The target was a pyridoxamine 5'-phosphate oxidase putative domain-containing protein from Actinomycetota.

Target sequence: MLVTTDPGPHAIPVSWPVRAGDRQILLSLKFDRGSLARLRERPQVALLILGGGNVALCARGTARVIAEQMPDAADYVAVRIDVEAIDDHRQSAFAVAGGIQRTVLDPAELHALEGRVNTLRAWADGQN

Starting antibody Fv, numbered sequentially along each chain: VH: QVQLVQSGAEVKKPGASVKVSCKAFGYTFEYPFVHWVRQAPGQGLEWVGWILYIFGNTNYAQKFQGRVTMTRDTSISTAYMELSRLRSDDTAVYYCARSINGRRDFAIWGQGTMVTVSS VL: DIQMTQSPSSVSASVGDRVTIACRASESVSKLLNWYQQRPGKAPQLLIYAASNLQSGVPSRFSGSGSGTDFTLTINSLQPEDFATYYCQQSKSFSRTFGGGTKLEIK

Backbone model:
């Protein structure tokens, strides 16, 4: 979940953030998302991650556009979050067993998403 | 603040190649696409292609596939366009252009490079 | 590729006139449509980005409108320095297709 602040706080789900090196997260956003316009005005963002293996954290940092158009997805913009702080939200009494689960309604859109993620992973690996 | 300065005019014979450079000056915190646009004398603007400066991905207009190569040298803030197997109808001013703030426009243009192809 | 059609190809007008230039895309480009001005012997200059946003330093007499396939550049109160050729350009696809241009001549 990506959180932006212009004017007030806004939160959107994001499909597949990709870790890049030690302190960077890559993600893609459709070009017309309100959160994209907001992070251009105020680049301070937070990314809440809940997932299997007891992943419960908020990454706070600065977002910037690193590709105004993804080379394999014309309607998508690539964004990098430079992580400045991590808030650990794990609890002793409960472990997060999984994130939000989604049912695939359109397999072609899943394939397209996987393609964008593979591009982001390739860029992340090339930076290392 | 950001300026694009291109290499000087070129005169070439048919069948030769030309390589035009585009050097960025001034501060920028983003890594936009670098676009190349040409304009034949008395004609309109024609998009040649783009290079995603940091990662090196390219996309060329179909007309130039197989004849154009776009590269960059990030250590000197310079992008290049090479056009091979030149013909007289490649005579044009060639511009480099880029956006600001990750936008999809051409807010910043180089001064242009005249390439003349004649026998 | 997305085809961009501009009309008219040329227009004559007087100082102080209101001029409109149309641009049509062969398929929807959403709001991803830019306008450029090119004076003779000069590089093009951005006027309007994303259909309606005025580039910094561009006079307020210029405005853009439209979405999807049909776009308009408007010049209110035409000035002598507005003698130029105007180009639209889509940025929705992987390419950056330009319109054919509109030459504005001052009477």
């Amino acid at each position: 979940m990506l959180v932006t602040t212009d004017p007030g706080p806004h939160a959107i789900p994001v499909s597949w953030p990709v870790r890049a090196g030690d302190r960077q997260i890559l993600l893609s956003l459709k070009f017309d998302r309100g959160s994209l316009a907001r992070l251009r005005e105020r680049p301070q963002v937070a990314l809440l991650i809940l997932g299997g293996g007891n992943v419960a954290l908020c990454a706070r940092g600065t977002a910037r556009v690193i590709a105004e158009q993804m080379p394999d997805a014309a309607d998508y913009v690539a964004v990098r979050i430079d992580v400045e702080a991590i808030d650990d939200h794990r609890q002793s009494a409960f472990a997060v067993a999984g994130g939000i689960q989604r049912t695939v309604l359109d397999p072609a859109e899943l394939h397209a998403l996987e393609g964008r993620v593979n591009t982001l992973r390739a860029w992340a690996d090339g930076q290392n | 603040q950001v300026q694009l300065v291109q290499s000087g005019a070129e005169v070439k014979k048919p069948g030769a190649s030309v390589k035009v450079s585009c050097k960025a000056f001034g501060y920028t915190f983003e890594y936009p696409f670098v676009h190349w646009v040409r304009q034949a004398p008395g004609q309109g603007l024609e998009w040649v292609g783009w290079i995603l400066y940091i990662f090196g991905n390219t996309n060329y207009a179909q007309k130039f596939q197989g004849r154009v190569t776009m590269t960059r040298d990030t250590s000197i803030s310079t992008a290049y366009m090479e056009l091979s197997r030149l013909r007289s109808d490649d005579t044009a001013v060639y511009y480099c252009a880029r956006s600001i703030n990750g936008r999809r426009d051409f807010a910043i243009w180089g001064q242009g490079t005249m390439v003349t192809v004649s026998s | 590729d997305i085809q961009m059609t501009q009309s008219p190809s040329s227009v004559s007008a007087s100082v102080g006139d209101r001029v409109t230039i149309a641009c049509r895309a062969s398929e929807s480009v959403s709001k991803l449509l830019n306008w450029y001005q090119q004076r003779p012997g000069k590089a093009p200059q951005l006027l309007i980005y994303a259909a309606s946003n005025l580039q910094s330093g561009v006079p307020s007499r210029f405005s853009g409108s439209g979405s999807g396939t049909d776009f308009t550049l408007t010049i209110n109160s035409l000035q002598p320095e507005d003698f130029a050729t105007y180009y639209c350009q889509q940025s929705k696809s992987f390419s950056r297709t330009f319109g054919g241009g509109t030459k504005l001549e001052i009477k």

All structures and binding effects described here were computed rather than measured.

The first design combined heavy-chain R104→T with light-chain R96→S. R104 had hydrogen-bonded to the target's backbone at E68 and A74 and rested against target Q69, to which R96 hydrogen-bonded. Per the model, the pair probably lowered affinity sharply relative to the start. No reliable pose emerged, so the likely reason, that shorter side chains could not reach those partners, remained an inference.

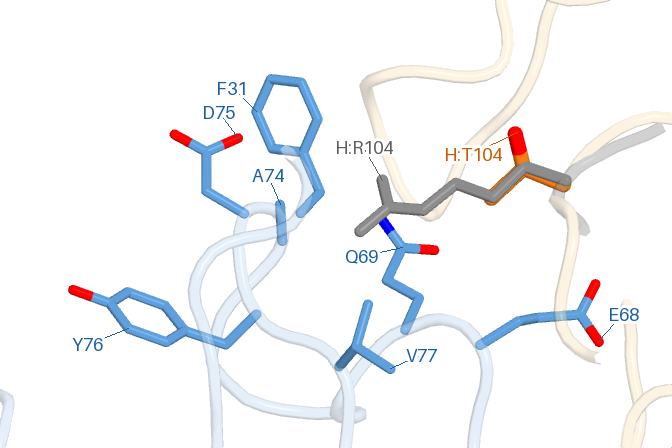
Heavy-chain R104→T overlaid on the earlier pose, with the old side chain gray, the new one orange, and target residues including E68, Q69 and A74 blue. Dashes in these pictures mark polar contacts in a single prediction; some don't hold up in repeat predictions, and the text doesn't count them.

Heavy-chain S99→F, also made on the starting antibody, replaced a serine that hydrogen-bonded to target E68. With this swap, binding was expected to weaken greatly. The antibody could not be placed with confidence, but phenylalanine has no hydroxyl to offer a carboxylate and may also have been too bulky.

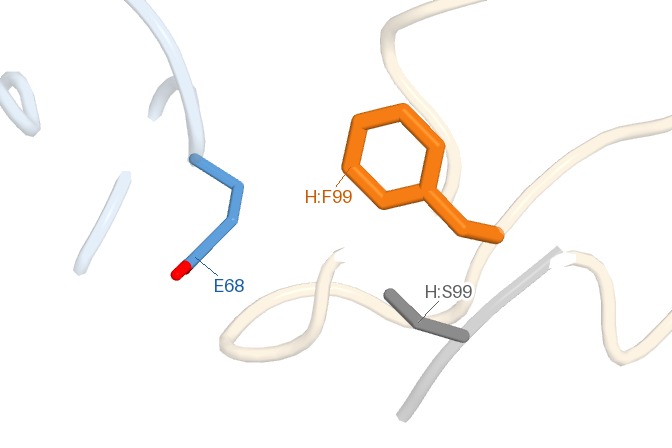
Heavy-chain S99→F beside target E68.

Light-chain S30→G and F94→H came together. S30 had touched target F31, while F94 lay across target Q69 and the loop from P71 to A74. For predicted binding, the pair was highly detrimental. The resulting pose was uncertain. A smaller, more polar ring may have covered the loop poorly, though the glycine could have contributed too.

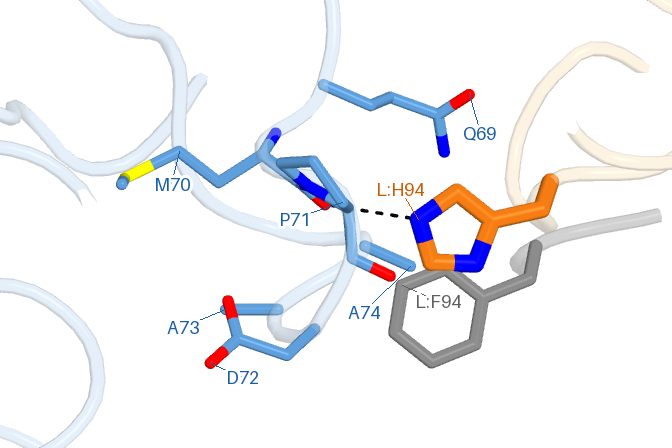
Light-chain F94→H against the target loop from Q69 to A74.

The next design paired heavy-chain F33→L and I54→F. F33 had contacted target E68 and Q69, bonding to E68 through its own backbone, whereas I54 had no steady partner. In silico, affinity improved over the start, and both swaps were carried forward. L33 kept the E68 contacts but left Q69, F54 grazed target Q127, and heavy-chain N57 settled against target W123. The fit around W123 may have improved, but neither swap could be credited alone.

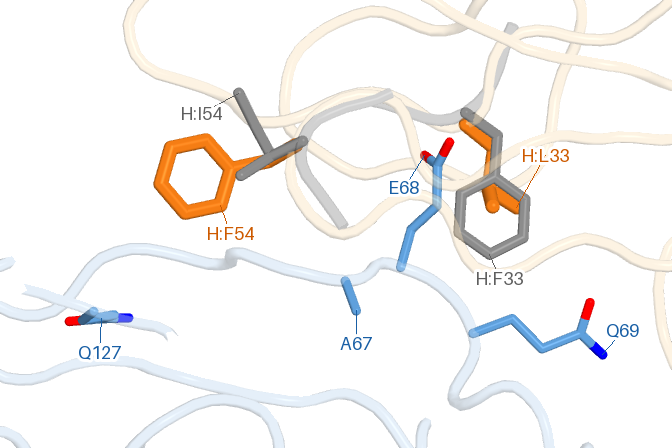
Heavy-chain F33→L and I54→F with target A67, E68, Q69 and Q127.

Heavy-chain F55→A removed a ring that had leaned on target I66 and W123. The binder bearing it was predicted to outperform the best design so far, and the swap was kept. A55 still touched W123, and neighboring F54 now met both I66 and W123. Heavy-chain R104 gained packing against target E68, while heavy-chain N57 lost its packing against W123. Trimming one ring apparently let the adjacent ring take over this hydrophobic patch.

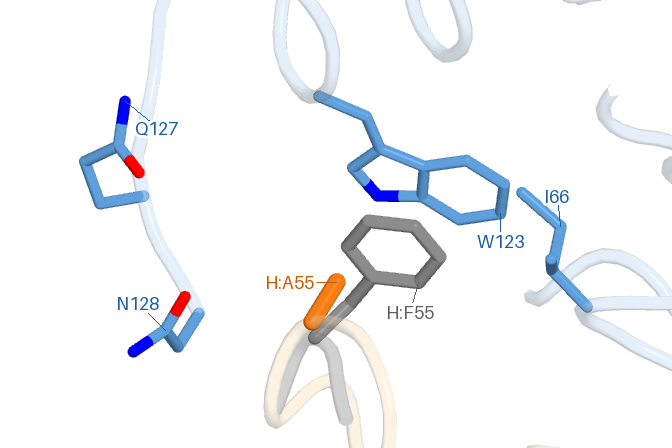
Heavy-chain F55→A near target I66 and W123.

Heavy-chain P32→K changed a CDR-H1 proline that only brushed target E68. The variant's computed affinity decreased. Lysine formed no salt bridge and stayed just as marginal to E68. Although heavy-chain R104 gained contact with target F31, heavy-chain L33 and S99 both lost their hold on E68, suggesting that the lysine disturbed the residues already engaging that glutamate.

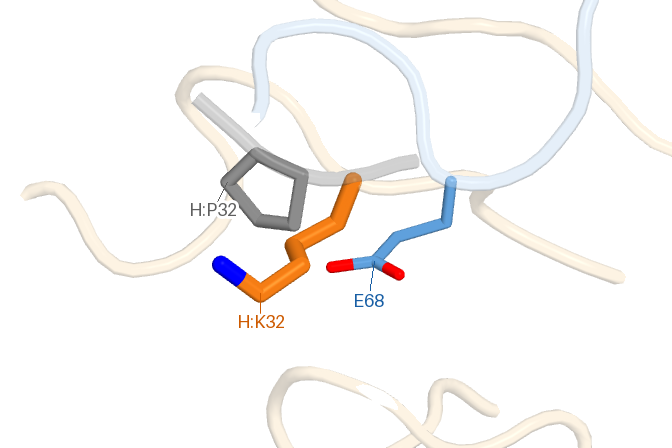
Heavy-chain P32→K near target E68.

Light-chain K92→S shortened a residue that lay against target F31, formed a salt bridge with target D75 and bonded through its backbone to target Q69. According to the model, this probably lowered affinity. Serine only skimmed target Q69, A74 and D75, and light-chain S30 lost contact with F31. Lysine's length and positive charge both seemed useful here.

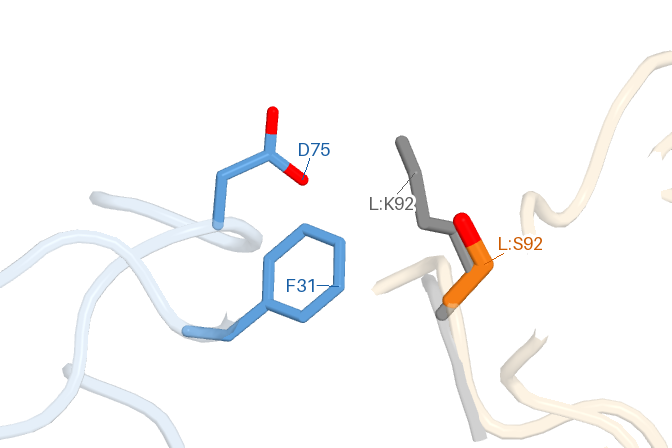
Light-chain K92→S with target F31 and D75.

Heavy-chain G102→E was tried with light-chain S30→Y. The glycine's backbone had hydrogen-bonded to target R40, and the serine had touched target F31. With both applied, binding was expected to become much weaker. There was no trustworthy pose to inspect. Either larger side chain might have crowded the interface, or CDR-H3 might have needed glycine's backbone freedom.

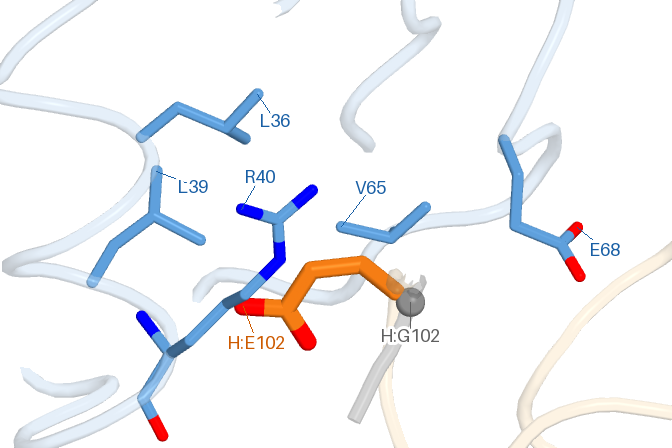
Heavy-chain G102→E overlaid on the earlier pose, near target L36, L39, R40, V65 and E68.

Another design joined heavy-chain N57→H to light-chain S91→A. N57 had touched target P71 and hydrogen-bonded to target W123, while S91 scarcely reached target Q69. As far as modelled binding went, the pair was beneficial, and both swaps were retained. H57 preserved the asparagine's contacts and added packing against W123, while A91 made no steady contact. Histidine's combination of a flat ring and hydrogen bonding offered a plausible explanation, although it was not tested alone.

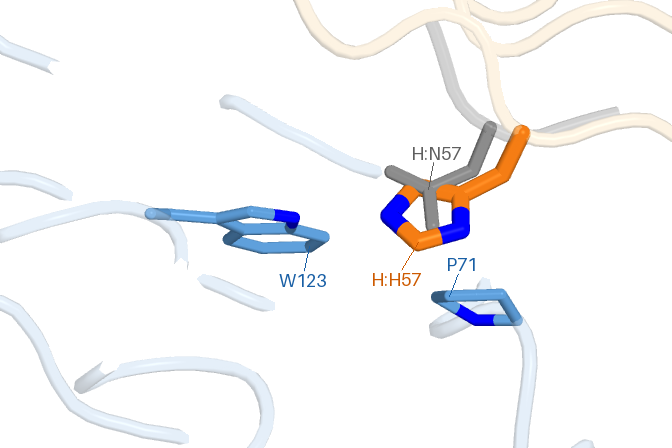
Heavy-chain N57→H with target P71 and W123.

Heavy-chain R104→L altered only the arginine that bonded to the backbone of target E68 and A74 and pressed against E68 and Q69. Computed affinity fell far below that of the best design so far, and no dependable pose was found. Leucine's side chain cannot donate hydrogen bonds. As with the earlier threonine, the loss of arginine's long, polar reach was a likely cause.

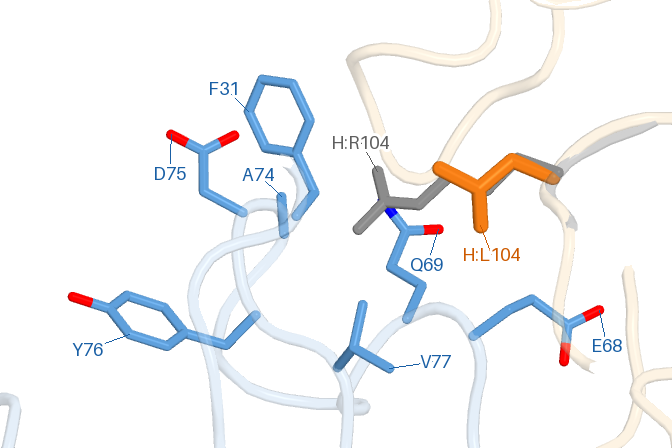
Heavy-chain R104→L overlaid on the earlier pose, near target E68, Q69 and A74.

Heavy-chain P32→G revisited the proline at the fringe of target E68. This binder outperformed the best design so far in the predictions, and the glycine was carried forward. G32 made a backbone-to-backbone hydrogen bond with target I66. Replacing proline frees an amide NH and loosens the chain, either of which could have allowed that bond.

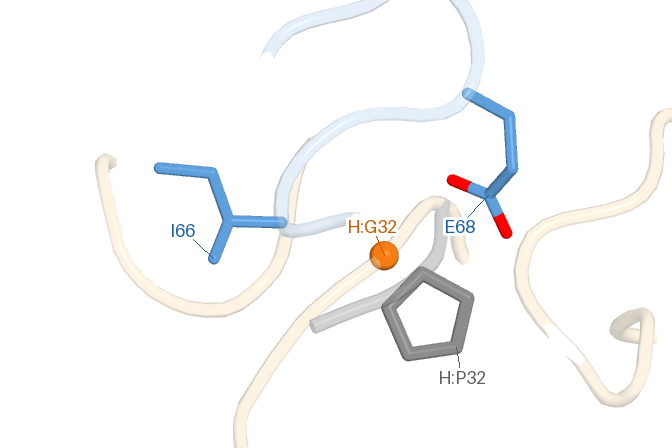
Heavy-chain P32→G with target I66 and E68.

Heavy-chain S99→N and light-chain S30→I replaced the serines that met target E68 and F31, respectively. Predicted affinity decreased. Both new residues kept those contacts, but heavy-chain L33 lost its packing against E68, and light-chain K92 lost its contact with F31 and its backbone bond to target Q69. The added bulk may have displaced neighbors, though which swap was responsible remained unclear.

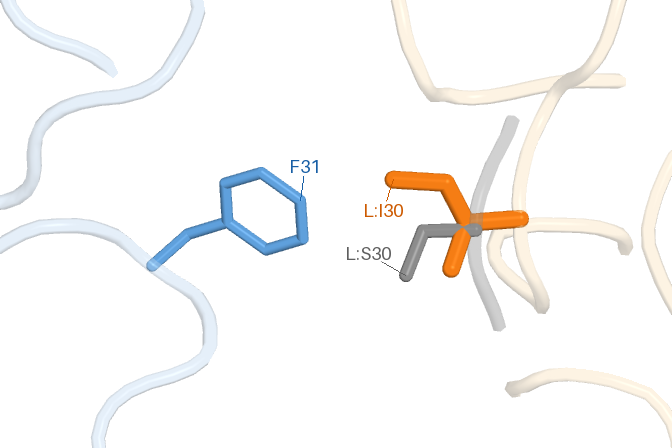
Light-chain S30→I beside target F31.

Heavy-chain G32→Y put a large ring on the residue whose backbone bonded to target I66. Per the model, it probably reduced affinity. Tyrosine kept that bond and added contact with target V65, but light-chain K92 lost its backbone bond to target Q69. As with lysine, a large side chain here seemed to cost contacts elsewhere.

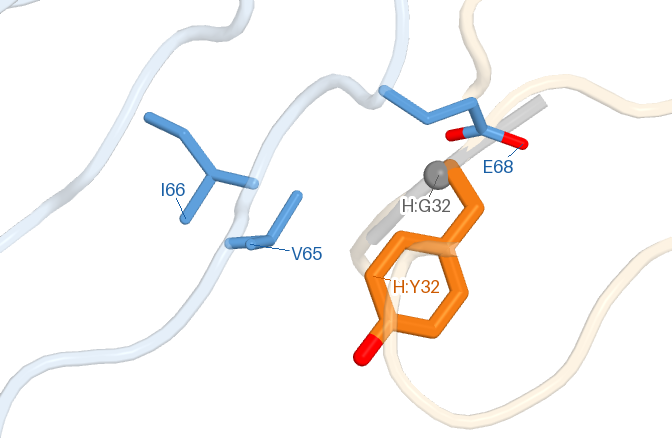
Heavy-chain G32→Y with target V65, I66 and E68.

Heavy-chain Y31→F removed the hydroxyl from a tyrosine that by now lay against target R64, I66 and R80 and hydrogen-bonded to R80. Binding was expected to stay about the same, and the tyrosine remained. Phenylalanine lost the hydrogen bond but kept the packing, suggesting that the ring mattered more than the hydroxyl.

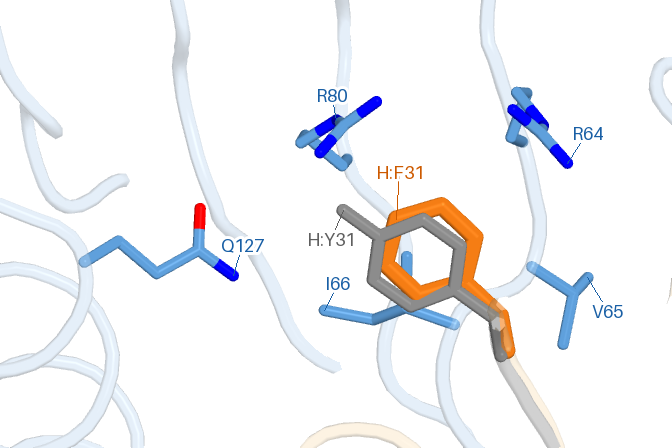
Heavy-chain Y31→F with target R64, I66 and R80.

Heavy-chain S99→D was combined with light-chain K92→M. S99 had hydrogen-bonded to target E68, and K92 had engaged target F31, Q69 and D75. For predicted binding, the pair was severely detrimental. D99 placed a negative charge beside E68, while M92 kept only the F31 contact. Charge repulsion and the missing D75 salt bridge could both have contributed.

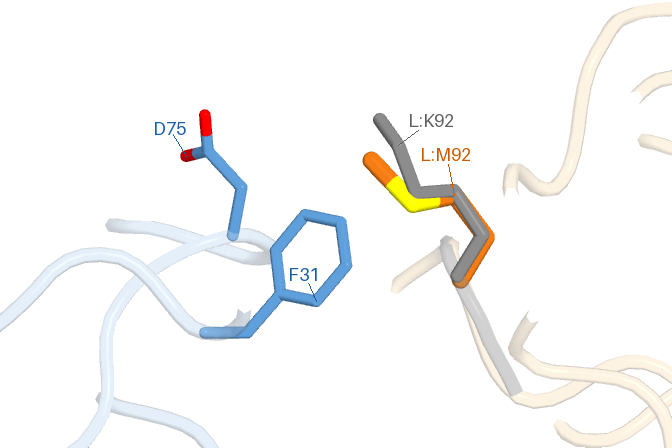
Light-chain K92→M with target F31 and D75.

The best design overall carried heavy-chain P32→G, F33→L, I54→F, F55→A and N57→H, plus light-chain S91→A. It was predicted to bind far better than the start, with a confidently modelled interface.

Final sequence: VH: QVQLVQSGAEVKKPGASVKVSCKAFGYTFEYGLVHWVRQAPGQGLEWVGWILYFAGHTNYAQKFQGRVTMTRDTSISTAYMELSRLRSDDTAVYYCARSINGRRDFAIWGQGTMVTVSS VL: DIQMTQSPSSVSASVGDRVTIACRASESVSKLLNWYQQRPGKAPQLLIYAASNLQSGVPSRFSGSGSGTDFTLTINSLQPEDFATYYCQQAKSFSRTFGGGTKLEIK

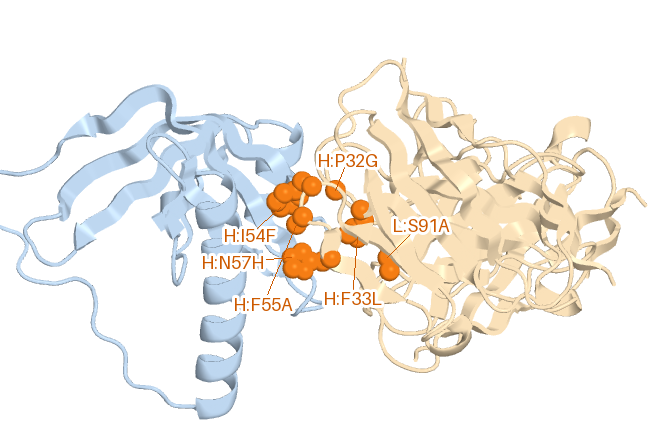
The final complex, with the target pale blue, the binder pale orange and side chains that differ from the start as orange spheres.

The predictions favored preserving the polar contacts along the target's E68 to D75 loop: a small, neutral hydrogen-bond donor at heavy-chain 99, arginine at heavy-chain 104 and lysine at light-chain 92. Light-chain F94 and R96 on that loop, light-chain S30 at target F31 and heavy-chain G102 at target R40 also appeared worth keeping, though they were changed only in pairs.

Around target I66, P71 and W123, the favored heavy chain had an aromatic ring at 31, glycine at 32, leucine at 33, phenylalanine at 54 beside a small residue at 55, and histidine at 57. The predictions argued against large side chains at heavy-chain 32, bulk or negative charge at heavy-chain 99, and removal of the long, positively charged side chains that reached the target loop.